Student: The target is a peptidoglycan recognition protein family protein from Paenibacillus: MQRYINKRHKVRPGTRLTSGNPVFLVAHDTGNPGASADNHYTYFNGLVDRSASAQTFIDDKKILEIIPTGTGPDPAEKAWHVLYNVTTDNDRFSDDANDIALGVELCFGDKINTLEAYKRFVWYLAYCCNKWGINPRTHIPSHKQLDPARKRDVDQALATIGRR

The starting design is a 68-residue minibinder: MSRRRRRRRRRRSRSFDELLAELIEIGMNDMKKFEELDEEEEERLEDKEEKAMDKHFEPYLKKLDELQ

Co-folded model of the target and the binder:
């Protein structure tokens, strides 16, 4: 099971997830058609002047954790994947997604086989739900659900599933 | 909502979010089953599960095709 979860953590130290273990999961897409999970590692590992990130990037080749989540030996750390001025997460879960949830990013589009990426995305979310007792019907909002004025995750990425 | 649409309401596709939750639940149940199997049984069930999972994706893919 864990051998399907690749770990390539950013070299800069992070901050522990406030809840310890994730309380809920946020479904994102990368907004970057054609960019792989490893492309996102390179970008975020080199990012020094902004607080933007997510824990897990999933493409048609791999599931890649770039920030510790607690699925392995390293305890979960924060990522910054939902603007702090969003209040829908506070309304539903009594805290900010960045502080108590994992951000899970679907890579998609162009040369990425989005359907295969989505199958891995579903698998990973199911793994997390079993690990931490998360109810997928109530505790996996999409970024669109949390920030509907700005975001269209994950529907926009799934629209690129070219039925070959 | 008209009375003629009652049957069509039963056939309305789920939102992508609802379908995602359903697919995740299927995956969670399959993972629990795999914990009790030896490796040969696990490989055989993974092939069967992959085919069954593709079937559950079918209405979702149809909805996506209509949006494109």

Where do they meet?

Tutor: The binder's second and third helices cover a largely hydrophobic target surface including Tyr118, Val122, Leu125 and Ala126, bordered by Lys119, Asn130 and Arg137. All structures and binding outcomes here are computed, not measured. Each variant alters the binder and is compared with the template, the best design so far, which stays until something beats it.

Student: What do Leu23 to Glu and Leu61 to Val do to the interaction?

Tutor: They are predicted to loosen it greatly, leaving no reliable pose. Leu23 rests against the target's Tyr118 and Val122, and Leu61 against its Leu115 and Ile161. A charge probably suits that greasy surface poorly, and valine has less reach.

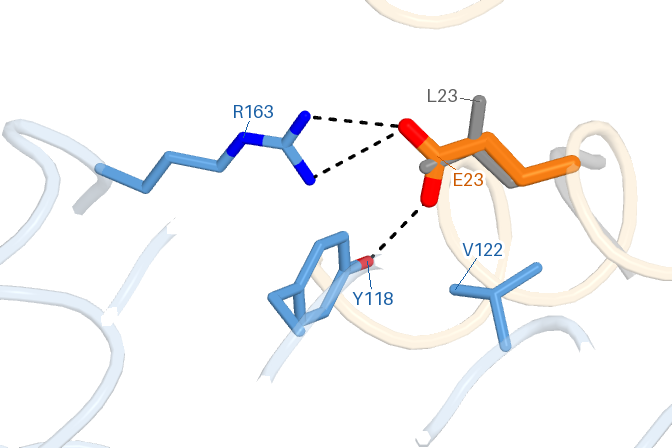
Leu23 to Glu near Tyr118, Val122 and Arg163, with the old side chain gray, the new orange and target residues blue. The close-ups each come from a single predicted structure, whose polar contacts are dashed; only those that persist from model to model count as bonds in the text.

Student: Are Ala21 to Ile and Glu25 to Asp harmful or helpful?

Tutor: Harmful, the prediction says. Ile21 adds contact with the target's Pro136. Asp25 keeps the salt bridge to Arg137 but loses glutamate's packing against both residues, perhaps because it is shorter.

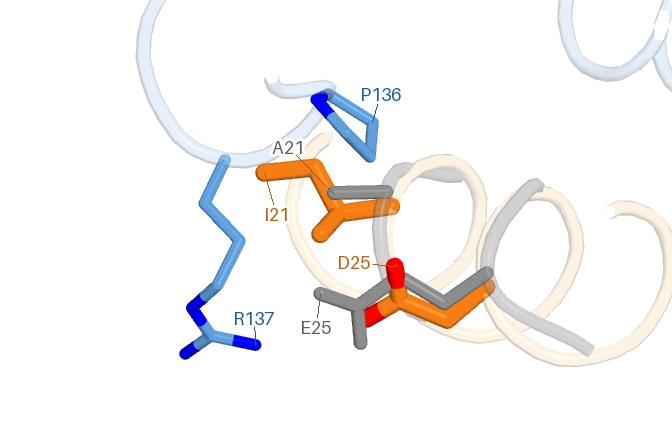
Ala21 to Ile and Glu25 to Asp beside the target's Pro136 and Arg137.

Student: Would one anticipate weaker binding with Glu42 to Gln and Tyr60 to Phe?

Tutor: No, better binding is expected, and this becomes the template. Position 42 stays off the interface, while Phe60 meets the target's Tyr118, a contact tyrosine did not hold. Dropping the hydroxyl may help the ring settle, though neither substitution is tested alone.

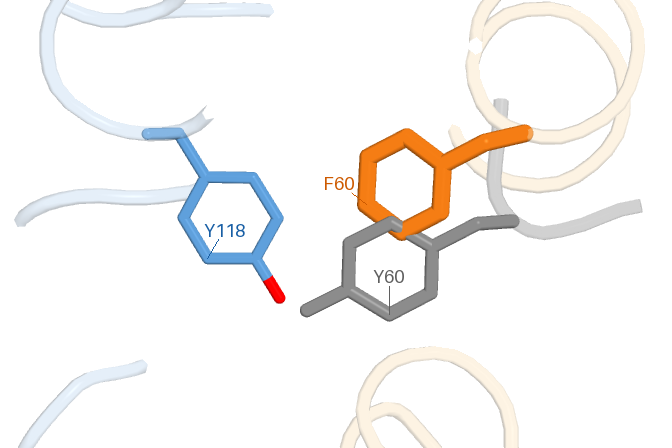
Tyr60 to Phe by the target's Tyr118, with the old binder laid onto the new pose.

Student: Is binding impaired by Glu18 to Gln and Glu22 to Asp?

Tutor: No, it is predicted to be preserved, so the template stays. Both glutamates only graze the target's Arg137, as does Gln18. Asp22 forms a salt bridge with it, but exposed charge pairs often add little, since water competes for them.

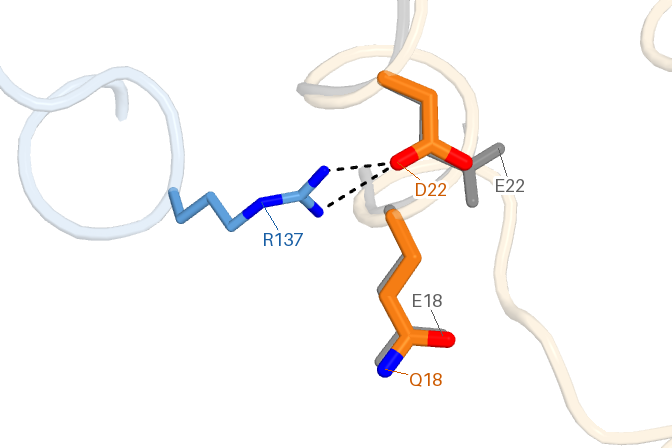
Glu18 to Gln and Glu22 to Asp near the target's Arg137.

Student: With Met28 to Ala and Pro59 to Glu, is binding tighter or looser?

Tutor: Much tighter, as modelled, and this is the new template. Met28 touches the target's Ala126, Cys129, Asn130 and Pro136; alanine keeps only Ala126 and Asn130. The smaller residue may let the helix seat better, since the binder's Ile24 now reaches Ile140, and its Met31 and Glu35 reach Asn130. Position 59 makes no lasting contact, but removing proline could steady the third helix, so either substitution may contribute.

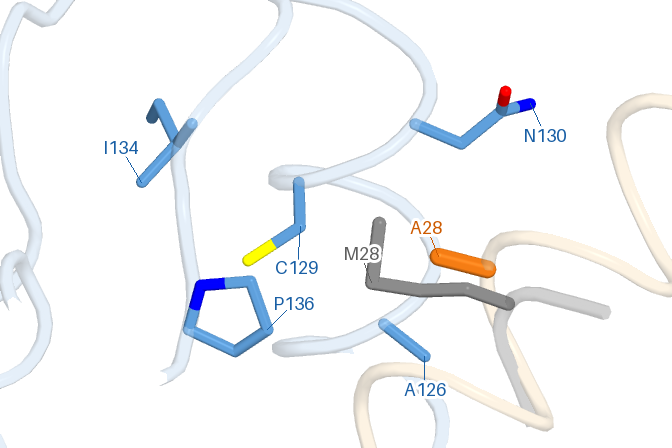
Met28 to Ala among the target's Ala126, Cys129, Asn130 and Pro136.

Student: What do Ser13 to Leu and Leu20 to Met do?

Tutor: They loosen the predicted interaction sharply. Position 13 stays clear of the target. Leu20 now only brushes the target's Tyr118 and Val122, whereas methionine packs against Tyr118. The binder's Glu50 loses a salt bridge to Arg3, hinting at a disturbed fit farther away.

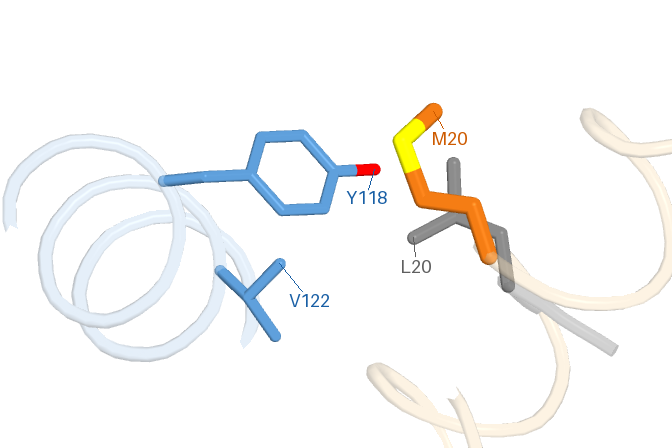
Leu20 to Met beside the target's Tyr118 and Val122.

Student: Are Ser13 to Leu and Phe57 to Leu harmful or helpful?

Tutor: Very harmful, by prediction. Phe57 spans the target's Leu115, Tyr118 and Lys119; leucine lets go of Tyr118. The broad ring probably matters, although Leu13, again without contacts, could share the blame.

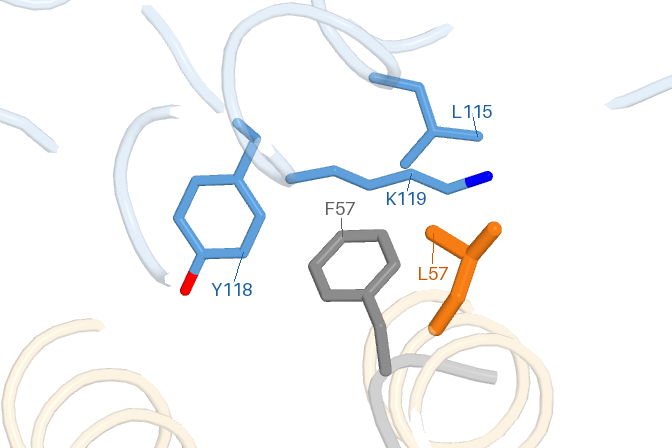
Phe57 to Leu against the target's Leu115, Tyr118 and Lys119.

Student: Should Glu35 to Ile and Glu46 to Gln weaken binding?

Tutor: Yes, far weaker binding is expected. Glu35 touches the target's Met1 and hydrogen-bonds to Asn130, while isoleucine merely leans on Asn130. Neutral Gln46 gives up a salt bridge to Arg3. This edge of the site seems to want polar partners.

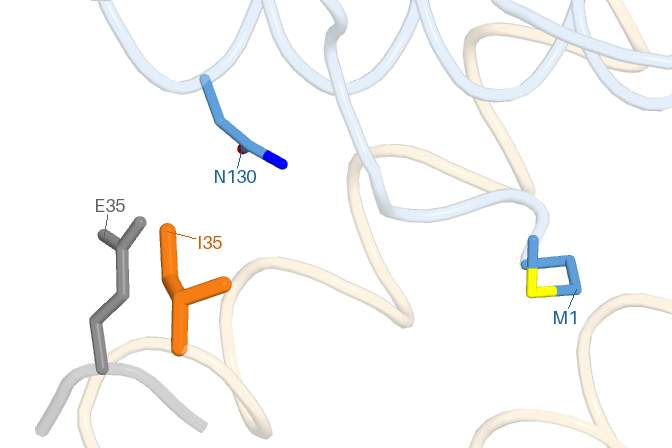
Glu35 to Ile near the target's Met1 and Asn130.

Student: Is binding impaired by Leu20 to Gly and Glu50 to Ile?

Tutor: Yes, severely in the prediction. Ile50 packs against the target's Tyr4 and Trp123 but forfeits glutamate's salt bridge to Arg3 and hydrogen bond to Tyr4. Gly20 hardly reaches Tyr118 and may also destabilize its helix.

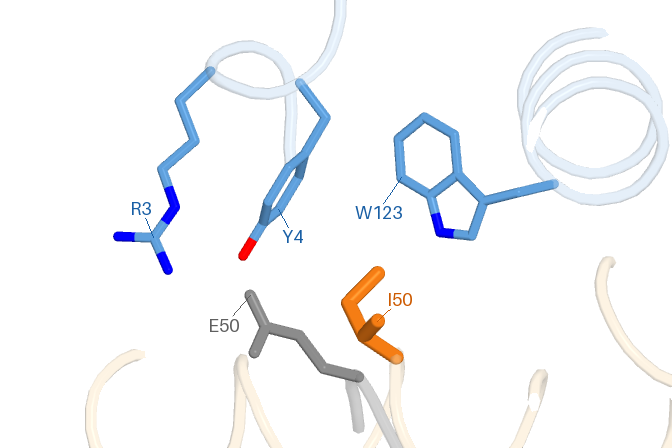
Glu50 to Ile by the target's Arg3, Tyr4 and Trp123.

Student: Tighter or looser with Glu25 to Trp and Ala28 to Ser?

Tutor: Far looser, as computed. Trp25 trades the salt bridge to the target's Arg137 for packing against it and Pro136. Ser28 keeps alanine's contacts, but its hydroxyl may be unwelcome beside Ala126.

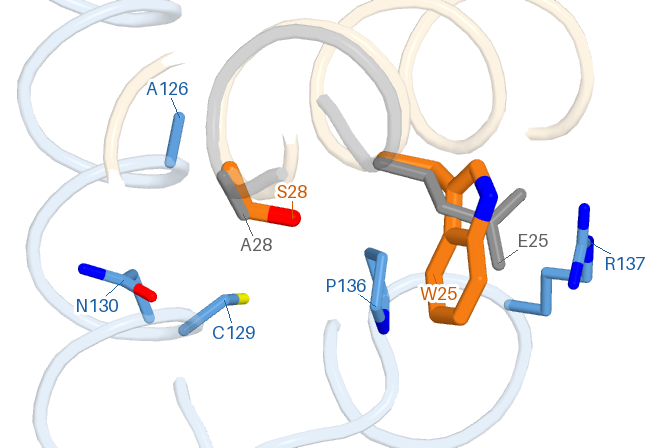
Glu25 to Trp and Ala28 to Ser near the target's Ala126, Asn130, Pro136 and Arg137.

Student: What do Ala28 to Ile and Met53 to Leu do?

Tutor: They greatly loosen the modelled interaction. Leu53 keeps methionine's contacts with the target's Val122 and Trp123. Ile28 regains Cys129 and Pro136, but the binder's Ile24 loses Ile140, suggesting that bulk at 28 props the helix away.

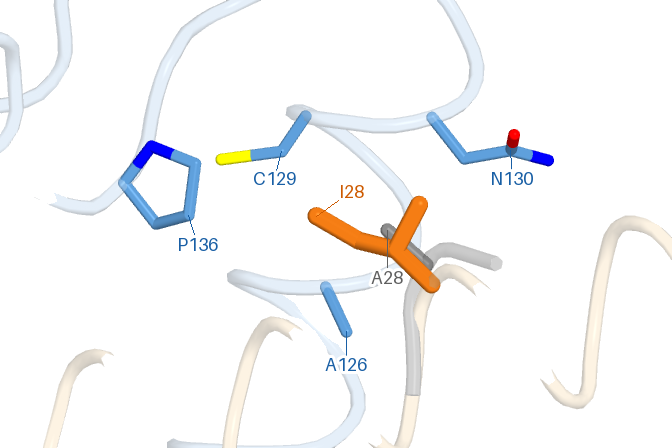
Ala28 to Ile among the target's Ala126, Cys129, Asn130 and Pro136.

Student: Are Leu20 to Met and Leu61 to Ile harmful or helpful?

Tutor: Strongly harmful, the model suggests. Met20 again meets the target's Tyr118, and Ile61 retains Leu115, so the local contacts explain little. Elsewhere, the binder's Glu50 loses its bridge to Arg3 and its Met53 loses Val122.

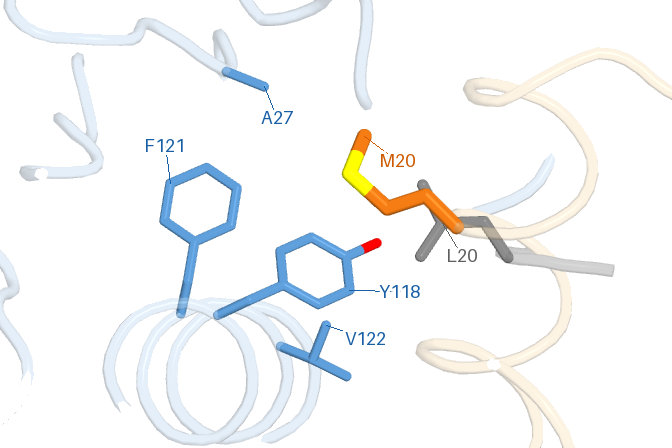
Leu20 to Met near the target's Tyr118, Phe121 and Val122.

Student: Would one expect weaker binding from Asp17 to Ser and Met53 to Gln?

Tutor: Yes, much weaker binding is expected. Either residue at 17 only skims the target's Gln145. Gln53 loses Val122 and scarcely reaches Trp123, so a polar amide looks a poor replacement for methionine on that hydrophobic patch.

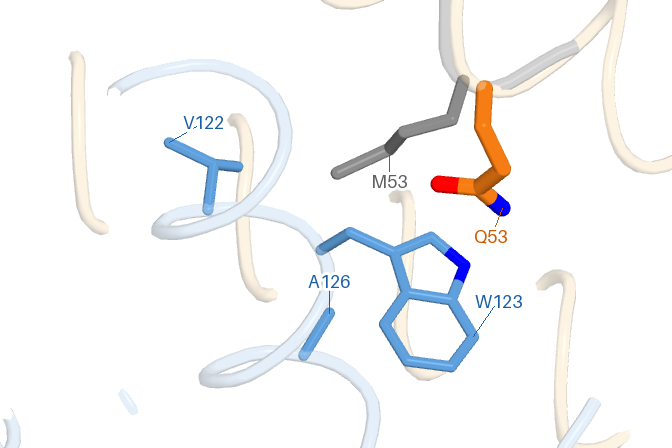
Met53 to Gln beside the target's Val122, Trp123 and Ala126.

Student: Is binding impaired by Phe57 to Tyr and Leu64 to Ala?

Tutor: Yes, heavily by prediction, and the pose moves. Tyr57 keeps the target's Tyr118 and Lys119 but loses Leu115, perhaps to accommodate its hydroxyl. Position 64 stays marginal, grazing Leu158 and Ile161 instead of Arg163.

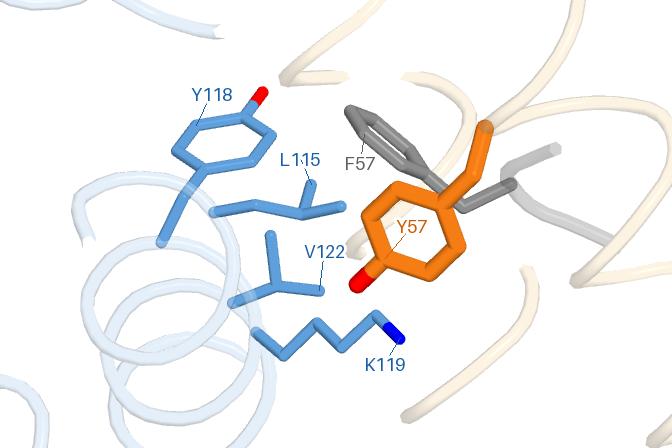
Phe57 to Tyr near the target's Leu115, Tyr118 and Lys119, with the old binder laid onto the new pose.

Student: Is binding tighter or looser with Ile24 to Gln and Gly27 to Tyr?

Tutor: It is predicted to be far looser, with no dependable pose. Ile24 nestles among the target's Leu125, Ala126, Pro136 and Ile140, an unlikely home for an amide. Gly27 lies just by Ala126, where tyrosine may not fit.

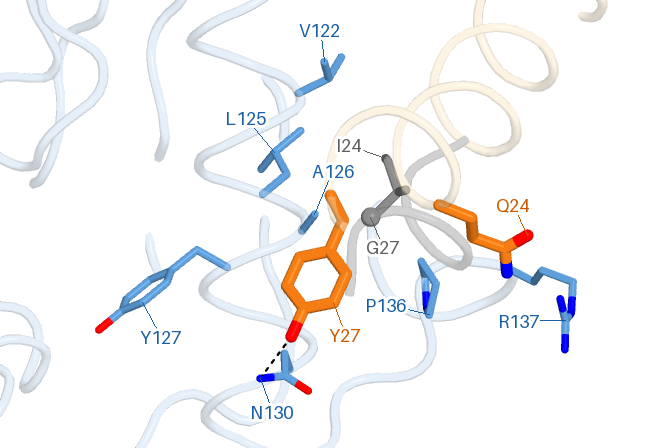
Ile24 to Gln and Gly27 to Tyr around the target's Leu125, Ala126 and Pro136.

Student: What do Leu20 to Val and Met31 to Gln do?

Tutor: They loosen the predicted interaction drastically, and the binder's placement becomes uncertain. Met31 lies across the target's Met1, Trp123, Ala126, Tyr127 and Asn130, a mostly nonpolar bed that probably disfavors glutamine. Valine at 20, near Tyr118, is also a poorer helix former than leucine.

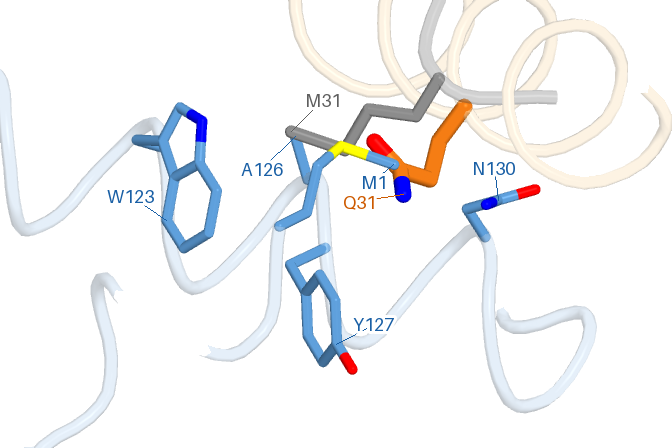
Met31 to Gln by the target's Met1, Trp123 and Tyr127, with the variant laid onto the earlier pose.

Student: Are Leu20 to Met and Glu50 to Asp harmful or helpful?

Tutor: Very harmful, as computed. Asp50 keeps the charge yet holds neither the target's Arg3 nor Tyr4, suggesting that length matters. But Met20, back against Tyr118, accompanies a large drop wherever it appears.

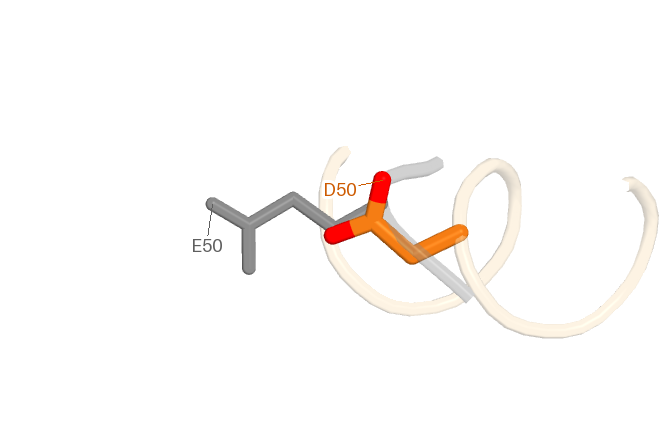
Glu50 to Asp, with the old binder laid onto the new pose and no target residue close enough to draw.

Student: Should Ile24 to Val and Leu61 to Met weaken binding?

Tutor: Yes, a large loss is anticipated. Val24 keeps isoleucine's partners and adds the target's Val122, while Met61 leaves Leu115 for Lys119. The pose changes and the binder's Glu46 loses its bridge to Arg3, so even conservative substitutions seem able to upset the fit.

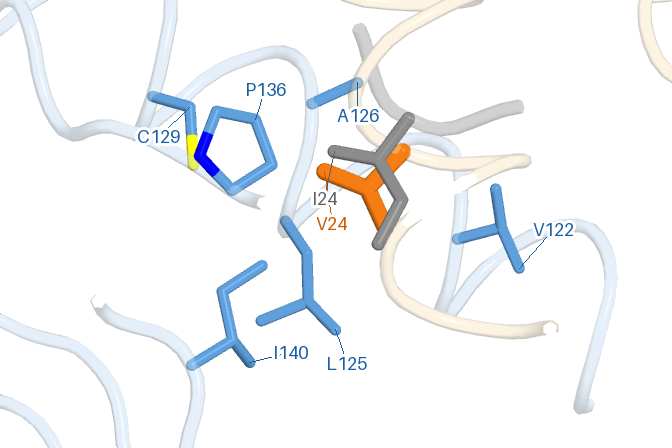
Ile24 to Val among the target's Val122, Leu125, Ala126, Pro136 and Ile140.

Student: Which design is best overall?

Tutor: The one carrying Met28 to Ala, Glu42 to Gln, Pro59 to Glu and Tyr60 to Phe, with a confident modelled interface and far better predicted binding than the start: MSRRRRRRRRRRSRSFDELLAELIEIGANDMKKFEELDEEEQERLEDKEEKAMDKHFEEFLKKLDELQ

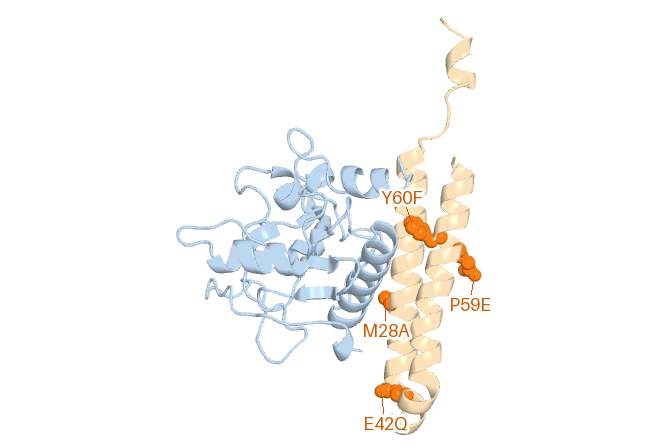
The final complex, with the target pale blue, the binder pale orange and side chains that differ from the start as orange spheres.

Student: What does this target want from a binder?

Tutor: Paired substitutions leave individual roles uncertain, but the predictions favor a closely fitted hydrophobic face. On the binder's second helix, that means leucines at 20 and 23, Ile24 against the target's Leu125 and Ile140, small residues at 27 and 28 by Ala126, and Met31 on Trp123 and Tyr127. On the third, it means Met53 on Val122, phenylalanines at 57 and 60 on Tyr118, and Leu61 on Leu115.

Around that face, they favor binder glutamates: 25 for the target's Arg137, 35 for Asn130, and 46 and 50 for Arg3. They disfavor polar groups in the hydrophobic face, bulk at 28, shortening or neutralizing those glutamates, and possibly proline in the third helix. An added contact counts for little if the surrounding fit suffers.